A glutamate on a helix of the Streptomyces acyl carrier protein lay in the middle of the site addressed here, with leucine, alanine and valine side chains around it and more acidic residues at the rim. The binder was a nanobody (VHH), changed one mutation at a time, each variant being made from and compared with the working design, the best one so far. All structures were predicted, and all outcomes were computed from them rather than measured.

Target sequence: MTVPTVPTREEIVAQLAEILHEVAGVVPAEVTEEKSLVEELDVDSLAMAEVIVVAEERFGIELPEEEMKDMRTVLDIVIRVEKRAAS

Starting nanobody: QVQLVESGGGLVQAGGSLRLSCAASERTSSFLTAGWFRQAPGKEREFVAAINIKYGVTDYADSVKGRFTISRDNNKNTISLQMNSLKPEDTAVYYCAARKSGGRPRLAESYDHWGQGTQVTVSS

Backbone model:
Amino acid sequence: MTVPTVPTREEIVAQLAEILHEVAGVVPAEVTEEKSLVEELDVDSLAMAEVIVVAEERFGIELPEEEMKDMRTVLDIVIRVEKRAAS
Amino acid sequence: QVQLVESGGGLVQAGGSLRLSCAASERTSSFLTAGWFRQAPGKEREFVAAINIKYGVTDYADSVKGRFTISRDNNKNTISLQMNSLKPEDTAVYYCAARKSGGRPRLAESYDHWGQGTQVTVSS
């Protein structure tokens, strides 16, 4: 059996929904990978920074600070988590 | 446990400036967020400013935007609030607050650790 230990995309989205609820009060059911963090989920820049810090701790990874401006959607966070967790 | 101690309050004329400082009993790098809140007589405590400690990203209440600047110095374990162009409406007790876990940065209920407050009085 060669199942990877890297979390699935679905698991990452579920955990991000938890984090977004905890940090920014987002309704978890509204969190899907295509959602815009600012425009659709009302995550401001301070909340965004805190989501990233919590995600780093939750997934045991580091996300480059300079990439924060490129994280517009939930998927943008997901792909970066996938990349770092696979390392 | 965590102790926060504010300093720098006082009496100042309108248009003047004050710098508040908040000393933490442990490394500020252990906090997720630090902030300043204020409470005027007969009013509820209101959000003034917050800073994410790791990245230095800030947020401000509309009433202080452009006049106040929150900052942190992790080497000195301090959080500061530079207050410029002060108005009589800024008169309040100012509280330093910090938290280690998630929550909504503008809501006082999200903060676990609070200072005793320092009085800022702005005369006209």
């Amino acid at each position: 059996m060669t199942v990877p230990t890297v979390p699935t995309r679905e698991e990452i989205v579920a955990q991000l929904a938890e984090i977004l609820h905890e940090v920014a009060g987002v309704v978890p059911a509204e969190v899907t990978e295509e959602k815009s963090l600012v425009e659709e989920l009302d995550v401001d820049s301070l909340a965004m920074a805190e989501v990233i810090v919590v995600a780093e701790e939750r997934f045991g990874i580091e996300l480059p600070e300079e990439e924060m401006k490129d994280m517009r959607t939930v998927l943008d966070i997901v792909i970066r988590v996938e990349k770092r967790a696979a390392s | 446990q965590v102790q926060l101690v504010e300093s720098g309050g006082g009496l100042v004329q309108a248009g003047g400036s004050l710098r508040l400082s908040c000393a933490a009993s442990e490394r500020t790098s252990s906090f997720l967020t630090a902030g300043w809140f204020r409470q005027a007589p007969g009013k509820e405590r209101e959000f003034v400013a917050a800073i994410n400690i790791k990245y230095g990203v800030t947020d401000y209440a509309d009433s202080v935007k452009g006049r106040f600047t929150i900052s942190r110095d992790n080497n000195k374990n301090t959080i500061s609030l530079q207050m410029n162009s002060l108005k009589p409406e800024d008169t309040a007790v100012y509280y330093c607050a910090a938290r280690k876990s998630g929550g909504r940065p503008r809501l006082a209920e999200s903060y676990d650790h609070w200072g005793q407050g320092t009085q800022v009085t702005v005369s006209s």

Residues were numbered sequentially along each chain, without an antibody scheme. In the starting model the central glutamate, target Glu50, formed a salt bridge with binder Arg99 and a hydrogen bond with binder Thr33, while binder Leu32 and Asn52 lay against it. The nanobody's CDR2 covered target Leu46, Ala49 and Val53 and reached Glu56. Its CDR3 ran past target Glu22, Ala24 and Gly25.

G103A, in CDR3, had a positive predicted effect. The glycine had made a backbone-to-backbone hydrogen bond with target Glu22, whereas alanine only grazed target Glu22, Val23 and Glu50, and binder Arg104 lost contact with target Ala24. These contacts did not explain the gain, although alanine may have helped by restricting a flexible loop. The mutation entered the working design.

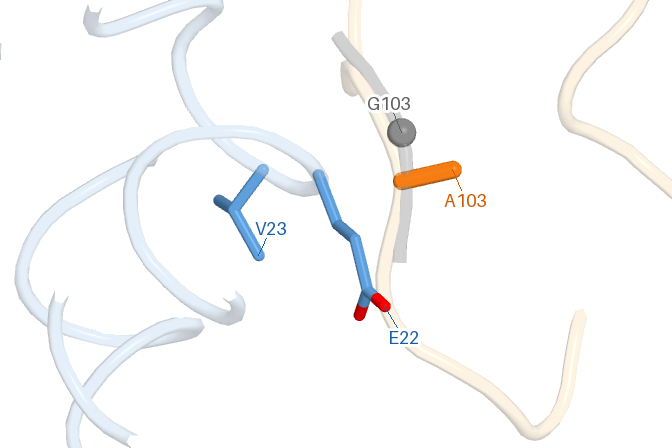
G103A, with the old residue in gray, the new side chain in orange and target Glu22 and Val23 in blue. Only one of the repeated predictions is pictured each time, with dashes for its possible hydrogen bonds; only those that persist from model to model count as bonds in the text.

For K54H, in CDR2, the predicted effect was negative. Lysine had rested on target Val53 and formed a salt bridge with target Glu56; histidine kept only the Val53 contact. Being shorter and mostly uncharged, it was probably a poor partner for the carboxylate. A new hydrogen bond from binder Tyr55 to the backbone of target Leu63 did not make up the difference, and Lys54 stayed.

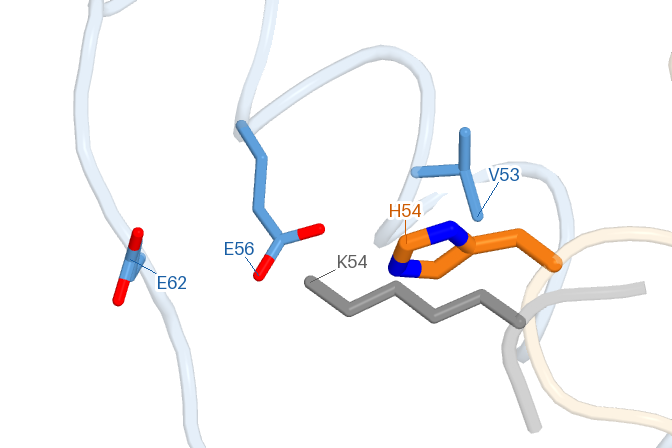
K54H beside target Val53, Glu56 and Glu62.

The predicted effect of P105Y, in CDR3, was positive. Proline had lain against target Leu46 alone. Tyrosine kept that contact, extended over target Asp44 and Ala47 and formed a hydrogen bond with Asp44, while binder Asn52 also came to rest on Leu46. A ring tipped with a hydroxyl seemed well suited to a spot where nonpolar surface met an acid. Tyr105 was carried forward with Ala103.

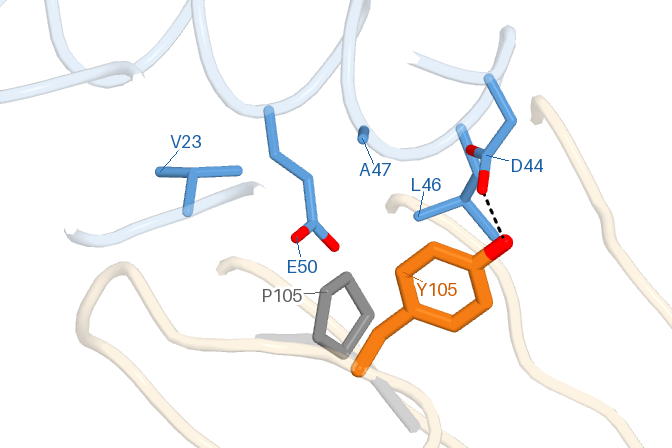
P105Y among target Val23, Asp44, Leu46, Ala47 and Glu50.

N52F, in CDR2, had a strongly negative predicted effect. Asparagine had fitted against target Leu46, Ala49 and Glu50, but with phenylalanine the nanobody could not be placed reliably on the target, so no new contacts could be read. The ring was plausibly too large for this position close to the target helix. The working design kept Asn52.

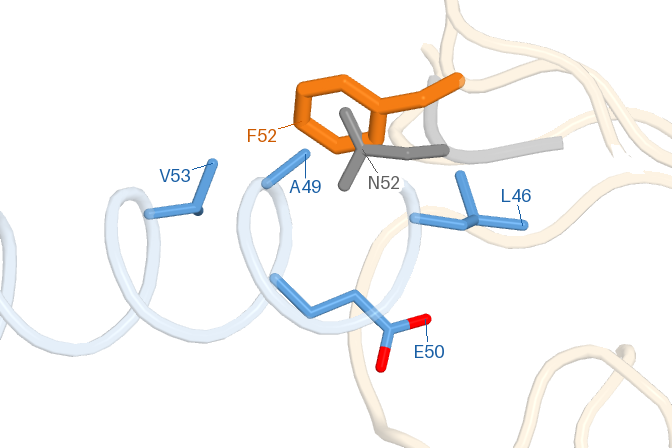
N52F with target Leu46, Ala49, Glu50 and Val53.

With A50W, in the binder's CDR2, the predicted effect was negative by a wide margin. The alanine had only brushed target Leu46, and the tryptophan variant gave no dependable model of the complex. A light contact need not mean spare room: the indole may have crowded the target or the neighbouring binder loops. The alanine was retained.

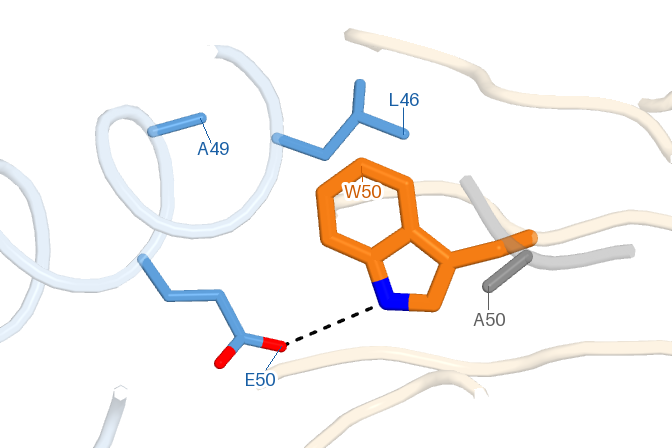
Binder mutation A50W near target Leu46, Ala49 and Glu50.

The CDR1 mutation T33K produced a large negative predicted effect. Threonine had sat against target Glu50 and formed a hydrogen bond with it, while lysine left the arrangement of the complex uncertain. Although its charge complemented the glutamate, lysine was probably too long for so close a contact, and binder Arg99 already supplied a positive charge there. The mutation was dropped.

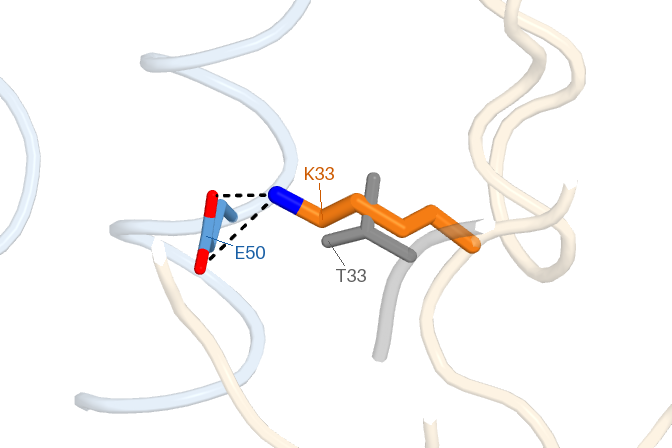
T33K and target Glu50.

T58G, in CDR2, was about neutral in its predicted effect. Threonine and glycine alike made only glancing contact with target Leu46, and nothing else at the interface changed. The side chain apparently contributed little to recognition. With no gain from removing it, Thr58 remained in the working design.

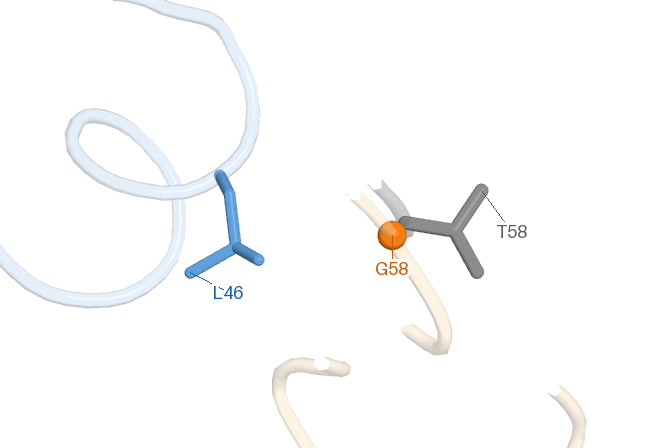
T58G next to target Leu46.

For Y105N, in CDR3, the predicted effect came out negative. Asparagine still touched target Leu46 but gave up tyrosine's hydrogen bond to target Asp44 and its contact with Asp44 and Ala47. Binder Thr33 and Asn52 also drew away from target Glu50, and Asn52 from Leu46. A polar group alone seemed insufficient without the reach and surface of the ring, and Tyr105 was kept.

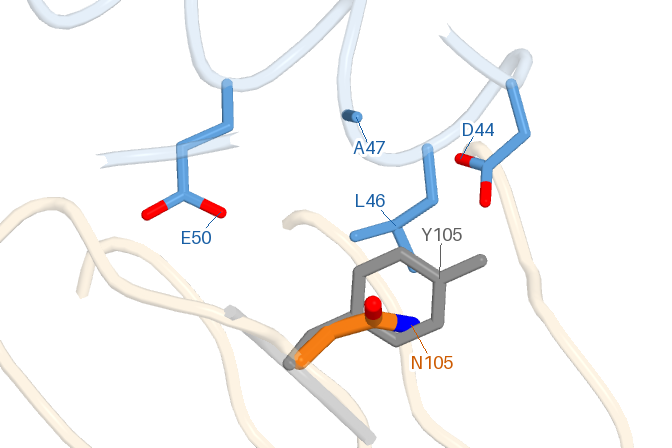
Y105N with target Asp44, Leu46, Ala47 and Glu50.

G102P, in CDR3, gave a positive predicted effect. Glycine had only skimmed target Glu22, Val23 and Val54, whereas proline settled against Glu22 and Val54. Binder Tyr55 meanwhile lost its contact with target Ile52. The proline ring probably helped by adding nonpolar surface, and may also have stiffened the loop. Pro102 joined Ala103 and Tyr105 in the working design.

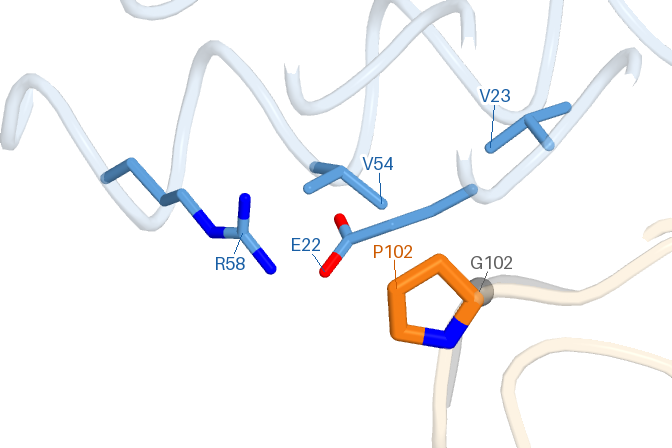
G102P among target Glu22, Val23, Val54 and Arg58.

The predicted effect of T33I, in CDR1, was negative. Isoleucine still lay against target Glu50 but had no hydroxyl to form threonine's hydrogen bond. The backbone of binder Ala103 gained a hydrogen bond to that glutamate, while binder Asn52 lost contact with it and with target Leu46. Taken with T33K, this suggested that the position needed a side chain both small and polar. Thr33 stayed.

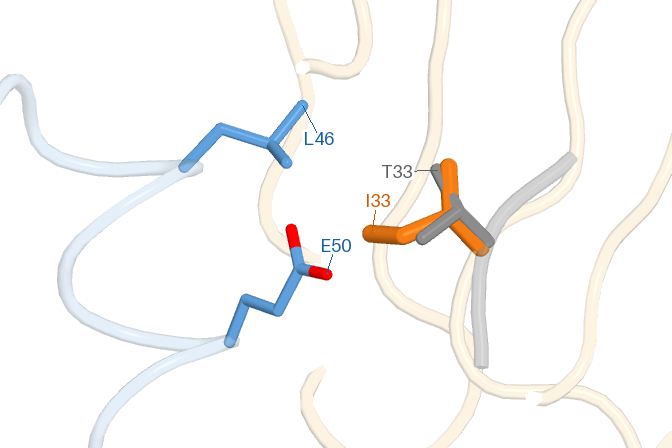
T33I beside target Leu46 and Glu50.

L32H, in CDR1, had a negative predicted effect. Histidine preserved leucine's contacts with target Glu50 and Val53 and added hydrogen bonds to target Glu50 and Glu57. However, binder Thr33 and Asn52 no longer fitted closely against Glu50. The new bonds may have been worth less than that fit, particularly as polar groups must shed water to pair. Leu32 was retained.

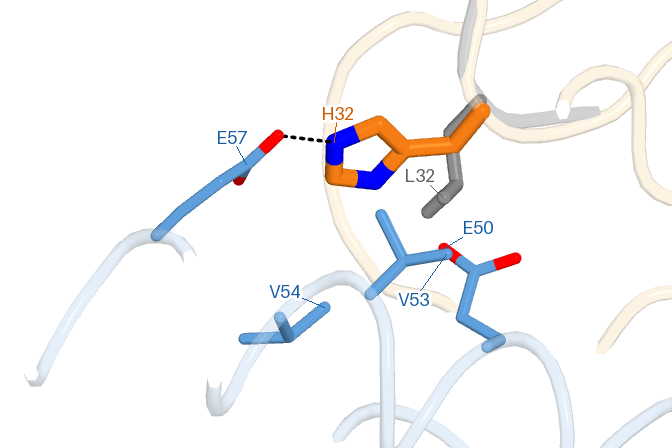
L32H with target Glu50, Val53, Val54 and Glu57.

In the I51W variant, altered in CDR2, the predicted effect was negative. Both residues made only marginal contact with target Leu46. Binder Tyr55 regained target Ile52, but binder Thr33 and Asn52 lost their close fit on target Glu50. This position usually points into the nanobody core, so the extra bulk may have acted indirectly by shifting its neighbours. The variant was set aside.

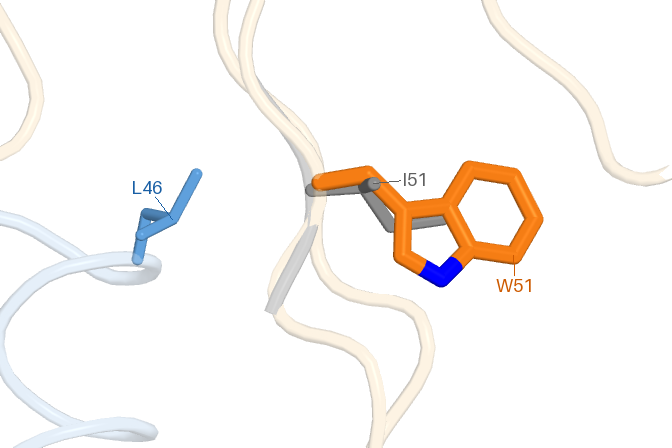
I51W near target Leu46.

The CDR1 mutation L32M was negative in its predicted effect. Methionine stayed on target Glu50 but exchanged target Val53 for Val54. Binder Tyr55 picked up target Ile52, while binder Thr33 lost its packing against Glu50 and binder Pro102 parted from target Glu22. Hydrophobic character alone did not appear to replace the branched shape of leucine, which remained in place.

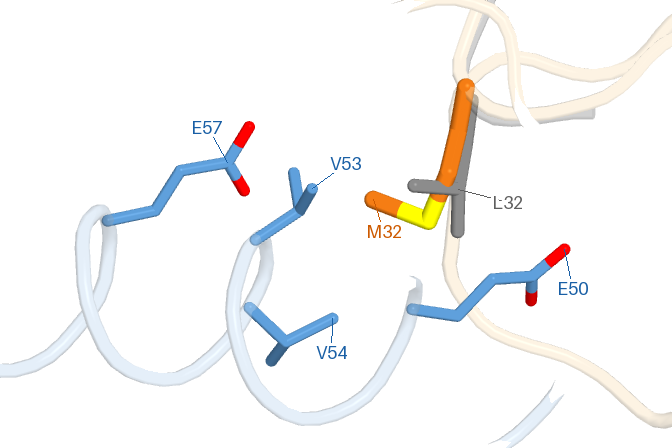
L32M beside target Glu50, Val53, Val54 and Glu57.

R104T, in CDR3, also had a negative predicted effect. In the working design at this stage, arginine lay along target Ala24 and Gly25; threonine made only faint contact with target Glu22 and Val23. Arginine had formed no salt bridge, so the loss was more readily attributed to reach, though its charge may also have suited the acidic target. Arg104 was kept.

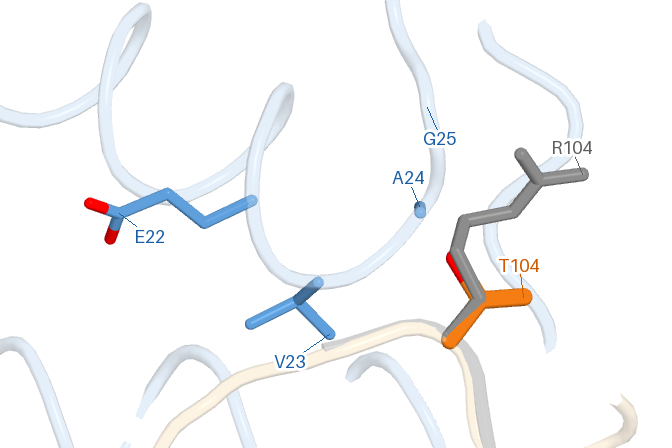
R104T with target Glu22, Val23, Ala24 and Gly25.

For L32N, in CDR1, the predicted effect was strongly negative. Asparagine formed a hydrogen bond with target Glu50, as binder Asn52 now did, but leucine's packing against Glu50 and target Val53 was gone. Binder Thr33 and Asn52 also sat less snugly on Glu50, and binder Pro102 left target Glu22. Of the replacements for Leu32, this one alone covered neither target valine and it fared worst, suggesting that nonpolar contact mattered more here than hydrogen bonding. It was not adopted.

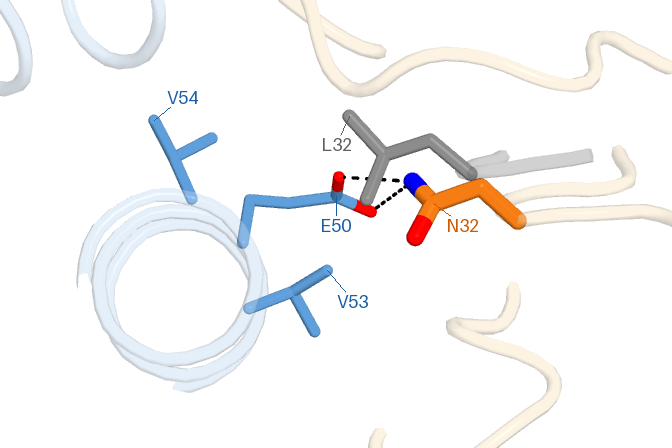
L32N near target Glu50, Val53 and Val54.

D59N, in CDR2, had an essentially neutral predicted effect. Aspartate had rested on target Leu46, close to the like charge of target Asp44. Asparagine removed that pairing and kept the Leu46 contact, but binder Asn52 lost Leu46 and binder Tyr105 lost target Ala47. Either the repulsion was mild or these losses offset its relief. The working design retained Asp59.

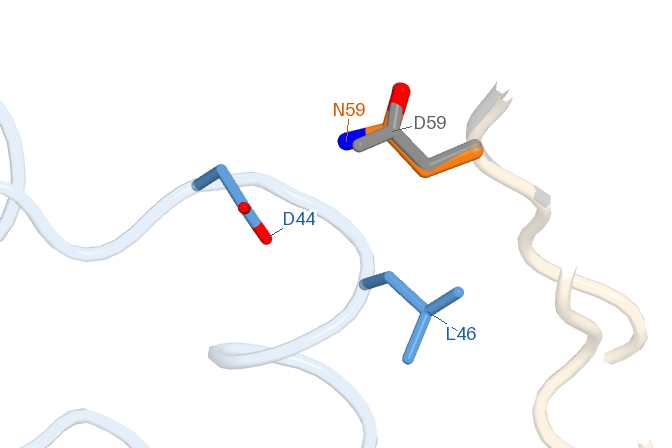
D59N beside target Asp44 and Leu46.

The predicted effect of Y55R, in CDR2, was roughly neutral. Tyrosine had covered target Val53, Glu65 and Met68 and formed a hydrogen bond with target Glu56. Arginine lay against target Ala49 and Glu65, with a salt bridge to Glu56 and a hydrogen bond to the backbone of target Leu63. Elsewhere, binder Leu32 gained target Val54 and the binder's Ala103 backbone bonded to target Glu50, but binder Thr33 and Asn52 loosened on Glu50, and Asn52 on target Leu46. Gains and losses appeared to cancel, and Tyr55 stayed.

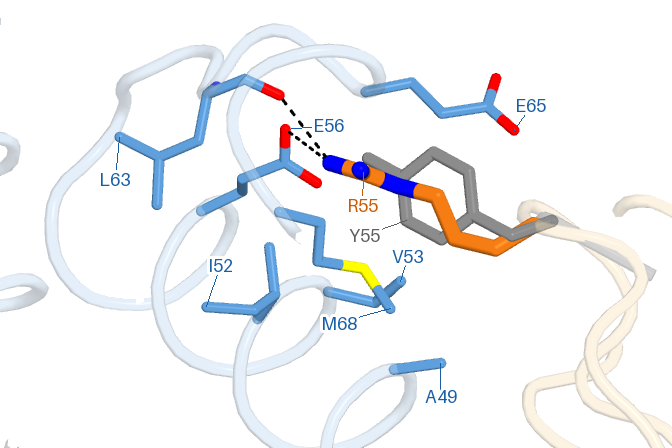
Y55R among target Ala49, Ile52, Val53, Glu56, Leu63, Glu65 and Met68.

The best design overall combined G102P, G103A and P105Y, all in CDR3. Their joint predicted effect relative to the starting nanobody was strongly positive, and the interface was modelled with confidence.

Final nanobody: QVQLVESGGGLVQAGGSLRLSCAASERTSSFLTAGWFRQAPGKEREFVAAINIKYGVTDYADSVKGRFTISRDNNKNTISLQMNSLKPEDTAVYYCAARKSPARYRLAESYDHWGQGTQVTVSS

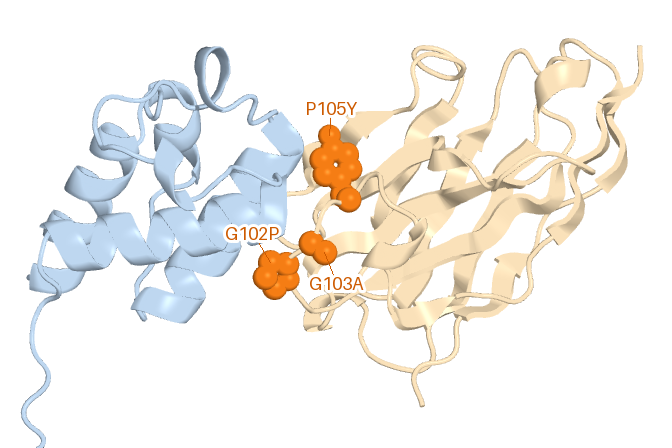
The whole final complex, with the target in pale blue, the binder in pale orange and the side chains from G102P, G103A and P105Y as orange spheres.

The predictions favored a binder that enclosed target Glu50 closely, with a small hydrogen-bonding side chain at binder position 33, a compact one at 52 and the branched, nonpolar Leu32 reaching across to target Val53. Binder Arg99 paired with Glu50 and binder Val57 covered target Ser45, Leu46 and Ala49, though neither was varied. Toward target Glu56, a long positive side chain was preferred at binder position 54, while tyrosine and arginine served about equally at 55. In CDR3 the models favored proline at 102 against target Glu22 and Val54, alanine over glycine at 103, a long arginine at 104 along target Ala24 and Gly25, and tyrosine at 105 spanning target Asp44, Leu46 and Ala47.

The predictions weighed against large aromatics at binder positions 50 to 52, lysine or isoleucine at 33, and shorter side chains at 54, 104 and 105. They also disfavored trading the nonpolar fit of binder Leu32 for extra hydrogen bonds, even on a surface as acidic as this one.